Side-chain changes in a minibinder against a glutaredoxin family protein

A loop tyrosine, directly ahead of a cysteine, marked the binding site on the target, a glutaredoxin family protein from Betaproteobacteria. The site also held several acidic residues and a patch of leucine, histidine and phenylalanine.

Target sequence: MRLTLLSRTYCHLCHEMEQQVRARLPQGWGLEVVDIDQHPQLESQYDEQVPVLLAGEQELFHHFFDPAQWQAFLGRRGIG

Starting 82-residue binder: GFSPKQRRLMEAFRRVIRENPGGSAREILEAMKKEIEEGDFVSLSEEEFREVMRELKREFPEQKVRSALGLAFSYLLSLKRQ

Structure prediction before any mutation:
């Protein structure tokens, strides 16, 4: 499974969410970090919401790592 | 309408933007962070801050200003969590 973190440069919350996700990422899963300021459509859509954690097109949560939503997501995929 | 505190934030951010015409998003952000701290704007609700940001994005449509405002909002959120 490959997750996407919508992020931006100089963003403290984005760095925190990246750290939290990487610490809990199941073996064999990946995380792609995307700078929204390099993608006008993403910037327009997500400017007020970054950091945003996505699985495909589904938002898991935004601004802060959400342990309950993370565990629910893992449970839906048969992990833990 | 904007509250008195929202108007003070708008004026503070307008000053930052106008005083940094060649500034990068980072330089503008750092000045905005100081204004948030010094003006006690952490007490504004998320929605009140967003209303101010949307007005400022309308007044200053440059990408670097949009980026700095988004980063300032993230900074405000981090302070509220503390």
């Amino acid at each position: 499974m490959r997750l996407t973190l919508l992020s931006r440069t100089y963003c403290h919350l984005c760095h925190e969410m990246e750290q939290q996700v990487r610490a809990r990422l199941p073996q064999g899963w990946g995380l792609e970090v995307v700078d929204i300021d390099q993608h006008p459509q993403l910037e327009s859509q997500y400017d007020e919401q970054v950091p945003v954690l996505l699985a495909g097109e589904q938002e898991l949560f935004h601004h802060f790592f959400d342990p309950a939503q993370w565990q629910a997501f893992l449970g839906r995929r048969g992990i833990g | 309408g904007f509250s008195p505190k929202q108007r003070r934030l708008m004026e503070a951010f307008r000053r930052v933007i106008r005083e940094n015409p060649g500034g990068s998003a980072r330089e503008i952000l750092e000045a905005m962070k100081k204004e948030i701290e010094e003006g006690d704007f952490v007490s504004l609700s998320e929605e009140e801050f967003r209303e101010v940001m949307r007005e400022l994005k309308r007044e200053f449509p440059e990408q670097k200003v949009r980026s700095a405002l988004g980063l300032a909002f993230s900074y405000l959120l981090s302070l509220k969590r503390q």

All structures and outcomes here came from computation, and none was measured in an experiment.

In the starting model, binder helix 4 ran across the site, helix 3 faced target Asp47 and Glu48, and helix 2 reached target Tyr10. Each round made one change to the parent, meaning the best design up to that point.

(1) Gly70Leu, in helix 4, was predicted to bind far worse than the parent. The glycine had only grazed target Arg8 and Asp47, and with leucine the complex could not be modelled reliably. Glycine lets a helix approach a surface closely, so there may have been no room for a bulky side chain.

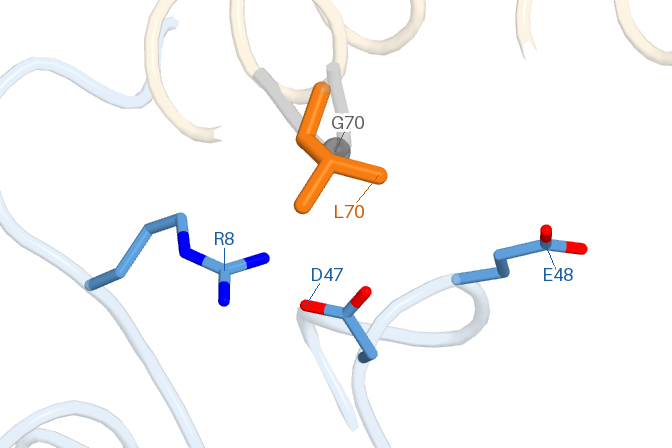
Gly70Leu, with the old residue in gray, the new one in orange and target Arg8, Asp47 and Glu48 in blue. These views use one predicted model apiece and draw its polar contacts as dashes; a bond that most other predictions lack is treated as absent in the text.

(2) Arg66His, also in helix 4, weakened predicted binding. Arginine had formed a salt bridge with target Glu43, whereas histidine merely brushed target Glu43 and Asp47. Binder Lys57 also lost its salt bridge to target Glu48. Shorter and mostly uncharged, histidine was probably a poor partner for this acidic surface.

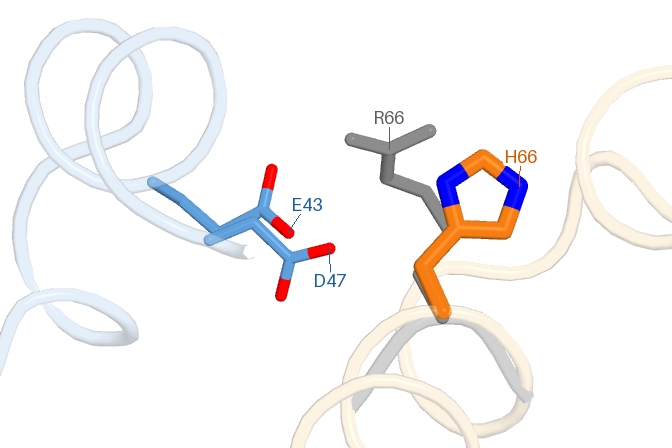
Arg66His beside target Glu43 and Asp47.

(3) With Arg66Asn, predicted affinity fell steeply. The change removed the arginine that paired with target Glu43, and the binder's placement became uncertain. Together with the histidine result, this suggested a need for reach, positive charge or both. The parent retained Arg66.

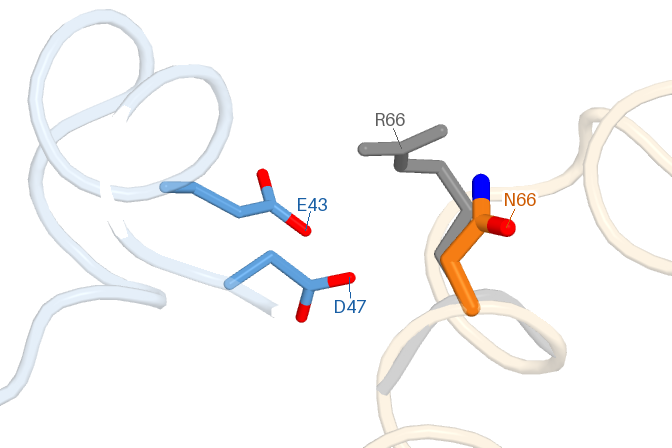
Arg66Asn with target Glu43 and Asp47.

(4) Arg81Asn, in the binder's C-terminal loop, was predicted to be neutral and was not kept. Asparagine still rested against target Phe64 but lacked the arginine's salt bridge to target Glu16. An ion pair so near a chain end may have been too mobile to contribute much.

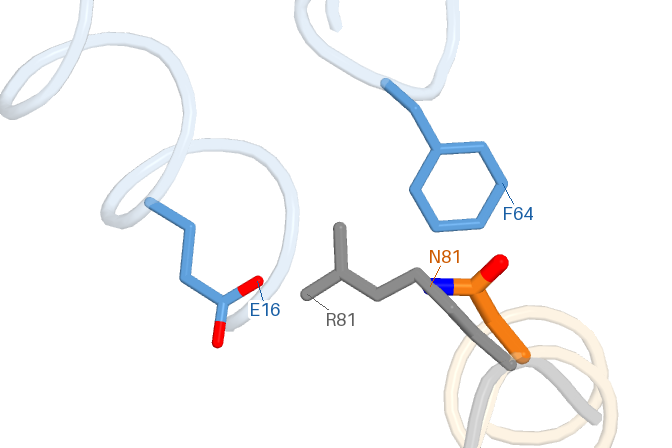
Arg81Asn near target Glu16 and Phe64.

(5) Ala25Lys, in helix 2, was predicted to bind far better, and the variant became the parent. Alanine had made no lasting contact. Lysine hydrogen-bonded to target Thr9, lay against target Tyr10 and formed a salt bridge with target Asp37. Its hydrocarbon stem and charged tip apparently suited an aromatic ring flanked by polar groups. Elsewhere, binder Gln63 gained a hydrogen bond to target Asp37, while binder Lys57 lost its bridge to target Glu48 and binder Leu77 its packing against target Leu13.

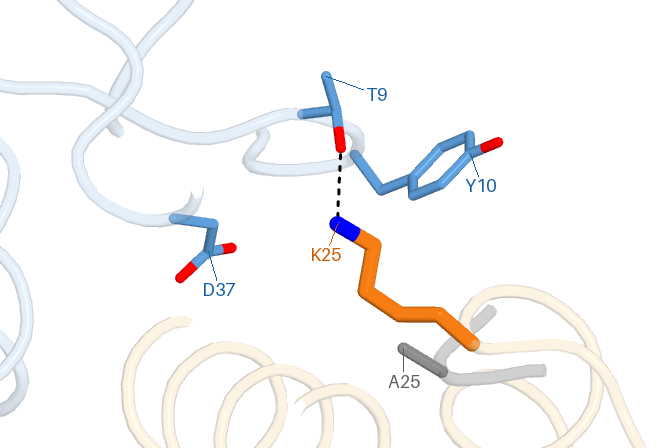
Ala25Lys with target Thr9, Tyr10 and Asp37.

(6) Arg50Leu, in helix 3, raised predicted affinity and was carried forward alongside Lys25. Leucine gave up the arginine's salt bridge to target Glu48 but still packed against that residue. Binder Met53 and Leu77 regained contact with target Glu48 and Leu13, respectively. Since binder Arg54 already paired with target Glu48, nonpolar packing may have been worth more than another charge.

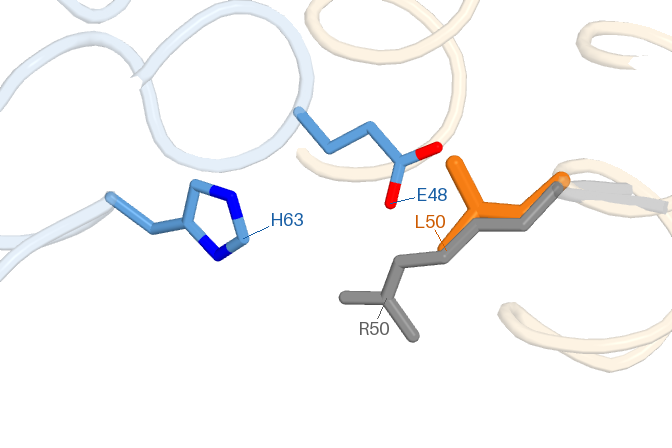
Arg50Leu beside target Glu48 and His63.

(7) Arg26Lys, in helix 2, left predicted binding about the same, and the parent stood. Both side chains leaned on target Tyr10, as might be expected of long, flexible residues with the same charge.

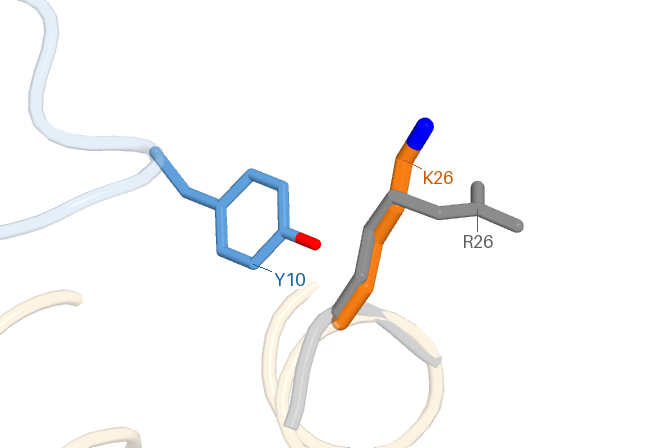
Arg26Lys next to target Tyr10.

(8) Ser78Ala, in helix 4, was predicted to be neutral and was not adopted. Alanine met target Leu13 as serine had, suggesting that the hydroxyl was dispensable. Binder Arg81 lost its salt bridge to target Glu16, again without evident cost.

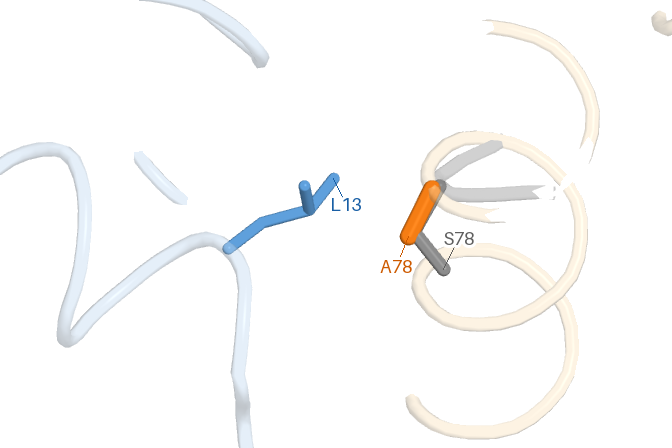
Ser78Ala with target Leu13.

(9) Leu71Phe, in helix 4, was predicted to impair binding severely. Leucine had nestled against target Arg8, Tyr10 and Cys11, but phenylalanine kept only the tyrosine. Although binder Leu29 gained contact with target Tyr10, binder Lys25 lost its bridge to target Asp37 and binder Met53 its packing against target Glu48. The larger, rigid ring probably fitted this loop poorly and disturbed the surrounding interface.

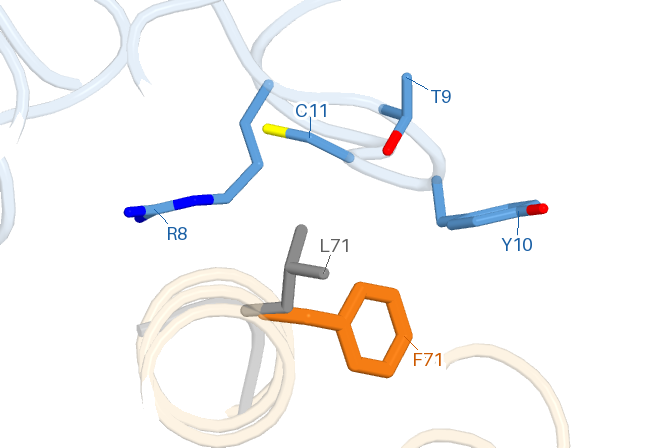
Leu71Phe among target Arg8, Thr9, Tyr10 and Cys11.

(10) After Ser67Asp, in helix 4, predicted binding was much weaker. Serine had hydrogen-bonded to target Asp37. Aspartate formed a salt bridge with target Arg8 but brought its negative charge close to target Asp37 and Glu43. Hydrogen bonds from binder Lys25 to target Thr9 and from binder Gln63 to target Asp37 also disappeared. Repulsion seemed to outweigh the new ion pair.

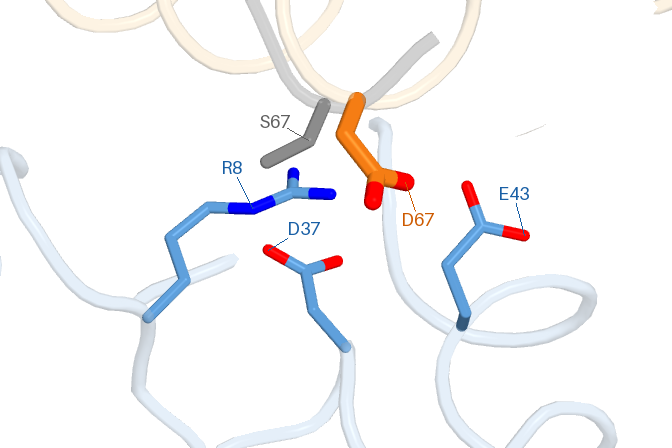
Ser67Asp with target Arg8, Asp37 and Glu43.

(11) Gln63Trp, in helix 4, was predicted to be deleterious. Glutamine had packed against target Asp37 and hydrogen-bonded to it. Tryptophan bonded to that residue's backbone and spread across target Asp37, Pro40 and Glu43. These contacts did not readily explain the decline, though covering carboxylates with a large ring may have deprived them of water.

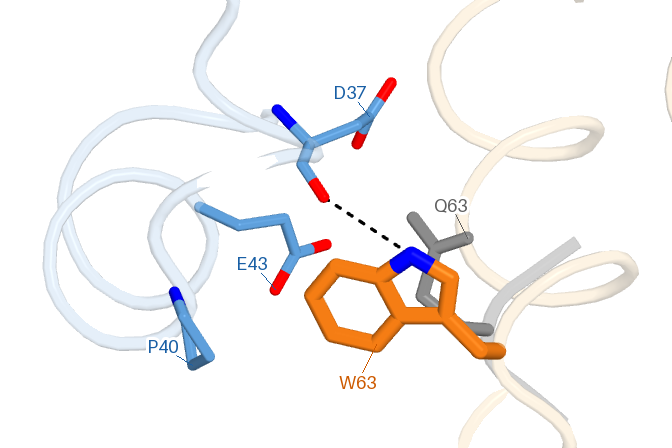
Gln63Trp near target Asp37, Pro40 and Glu43.

(12) Predicted affinity held roughly level with Arg26Gln, which was not retained. Glutamine lay against target Tyr10, as arginine and lysine had. This helix 2 position therefore appeared to supply packing that did not depend on a positive charge.

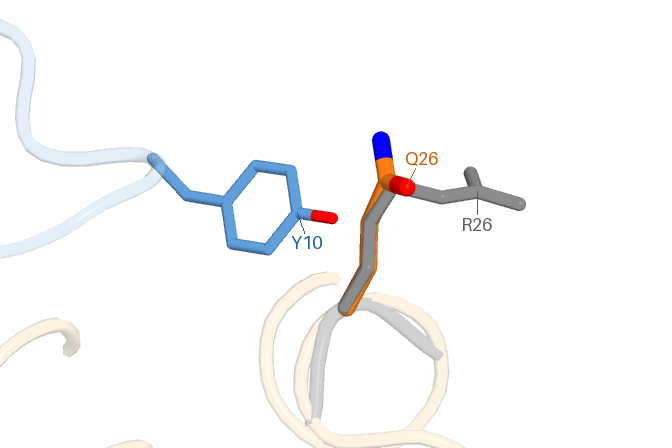
Arg26Gln beside target Tyr10.

(13) Ser78Asp was predicted to bind about as well as the parent, which stayed in place. Aspartate preserved the contact with target Leu13 while sitting near the like charge of target Glu16. Water may have screened the repulsion toward this end of helix 4.

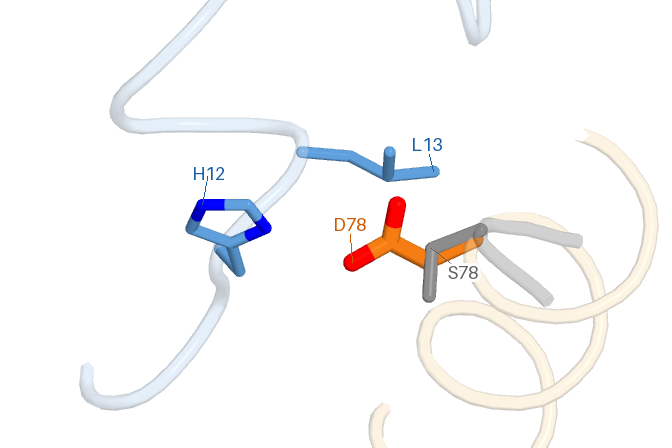
Ser78Asp with target His12 and Leu13.

(14) Lys57His, in helix 3, caused a large fall in predicted affinity. Lysine had formed a salt bridge with target Asp47, and no dependable arrangement of the complex emerged for histidine. Loss of that charge pair was a plausible cause, but there were no trustworthy new contacts to examine.

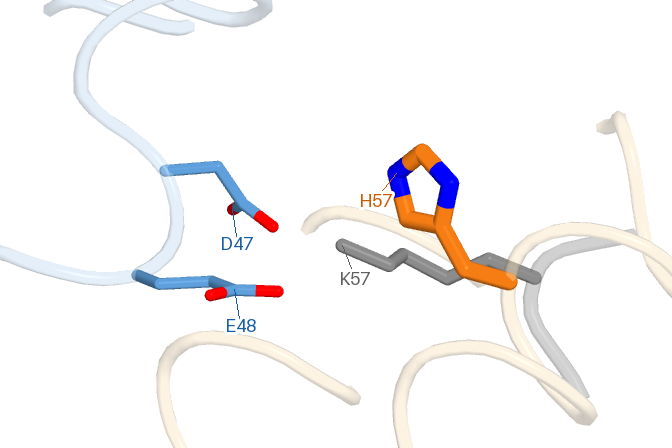
Lys57His laid onto the parent's pose, with target Asp47 and Glu48.

(15) Gln63Met made little difference to predicted binding and was not kept. Methionine exchanged the glutamine's hydrogen bond and packing at target Asp37 for contact with target Glu43. That bond thus seemed replaceable, and the earlier tryptophan result more likely reflected bulk or rigidity than nonpolar character alone.

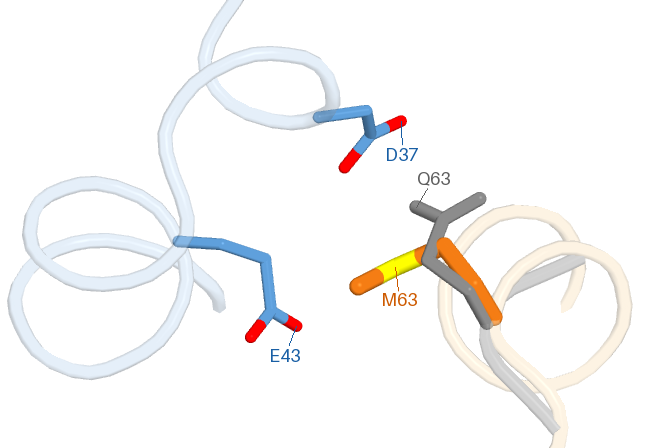
Gln63Met near target Asp37 and Glu43.

(16) Phe73Tyr, in helix 4, was predicted to be neutral, leaving the parent unchanged. Phenylalanine had packed against target His63, whereas tyrosine only skimmed target His63 and Glu48. Binder Met53 also lost its packing against target Glu48. The contacts did not show why these losses were tolerated.

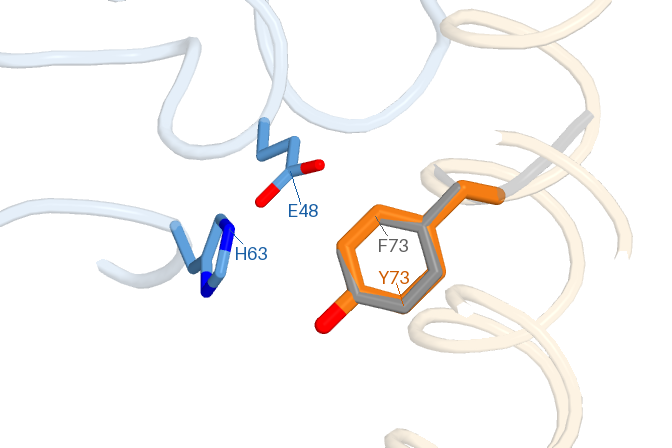
Phe73Tyr with target Glu48 and His63.

The best design overall carried Ala25Lys and Arg50Leu. It was predicted to bind far better than the starting design, and its interface was modelled with confidence.

Final sequence: GFSPKQRRLMEAFRRVIRENPGGSKREILEAMKKEIEEGDFVSLSEEEFLEVMRELKREFPEQKVRSALGLAFSYLLSLKRQ

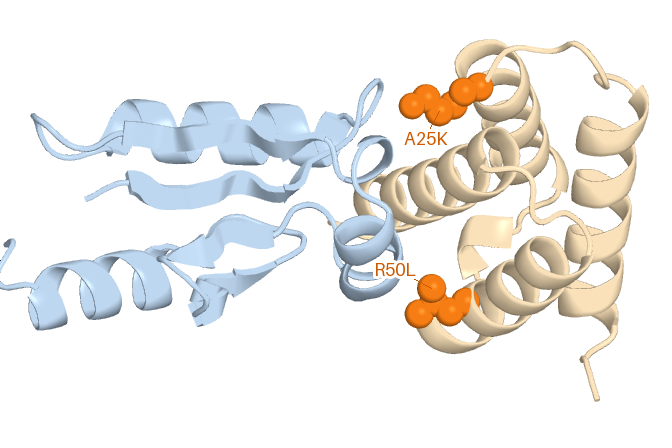
The final complex, with the target in pale blue, the binder in pale orange and the side chains from Ala25Lys and Arg50Leu as orange spheres.

Taken together, the predictions favored a binder that met the target's acidic residues with long, positive side chains: Lys25 at target Asp37 and alongside target Tyr10, Lys57 at target Asp47, and Arg66 at target Glu43. They also favored a close fit along helix 4, with a small hydrogen-bonding serine at 67, glycine at 70 and leucine at 71 against the target's tyrosine loop. At binder position 50, leucine was preferred to arginine, with binder Arg54 still supplying a salt bridge to target Glu48.

Binder positions 26, 73, 78 and 81 tolerated the changes tried, and position 63 accepted flexible glutamine or methionine. The predictions argued against added bulk at binder positions 70 and 71, tryptophan at 63, negative charge at 67, and shorter, largely uncharged side chains at 57 and 66.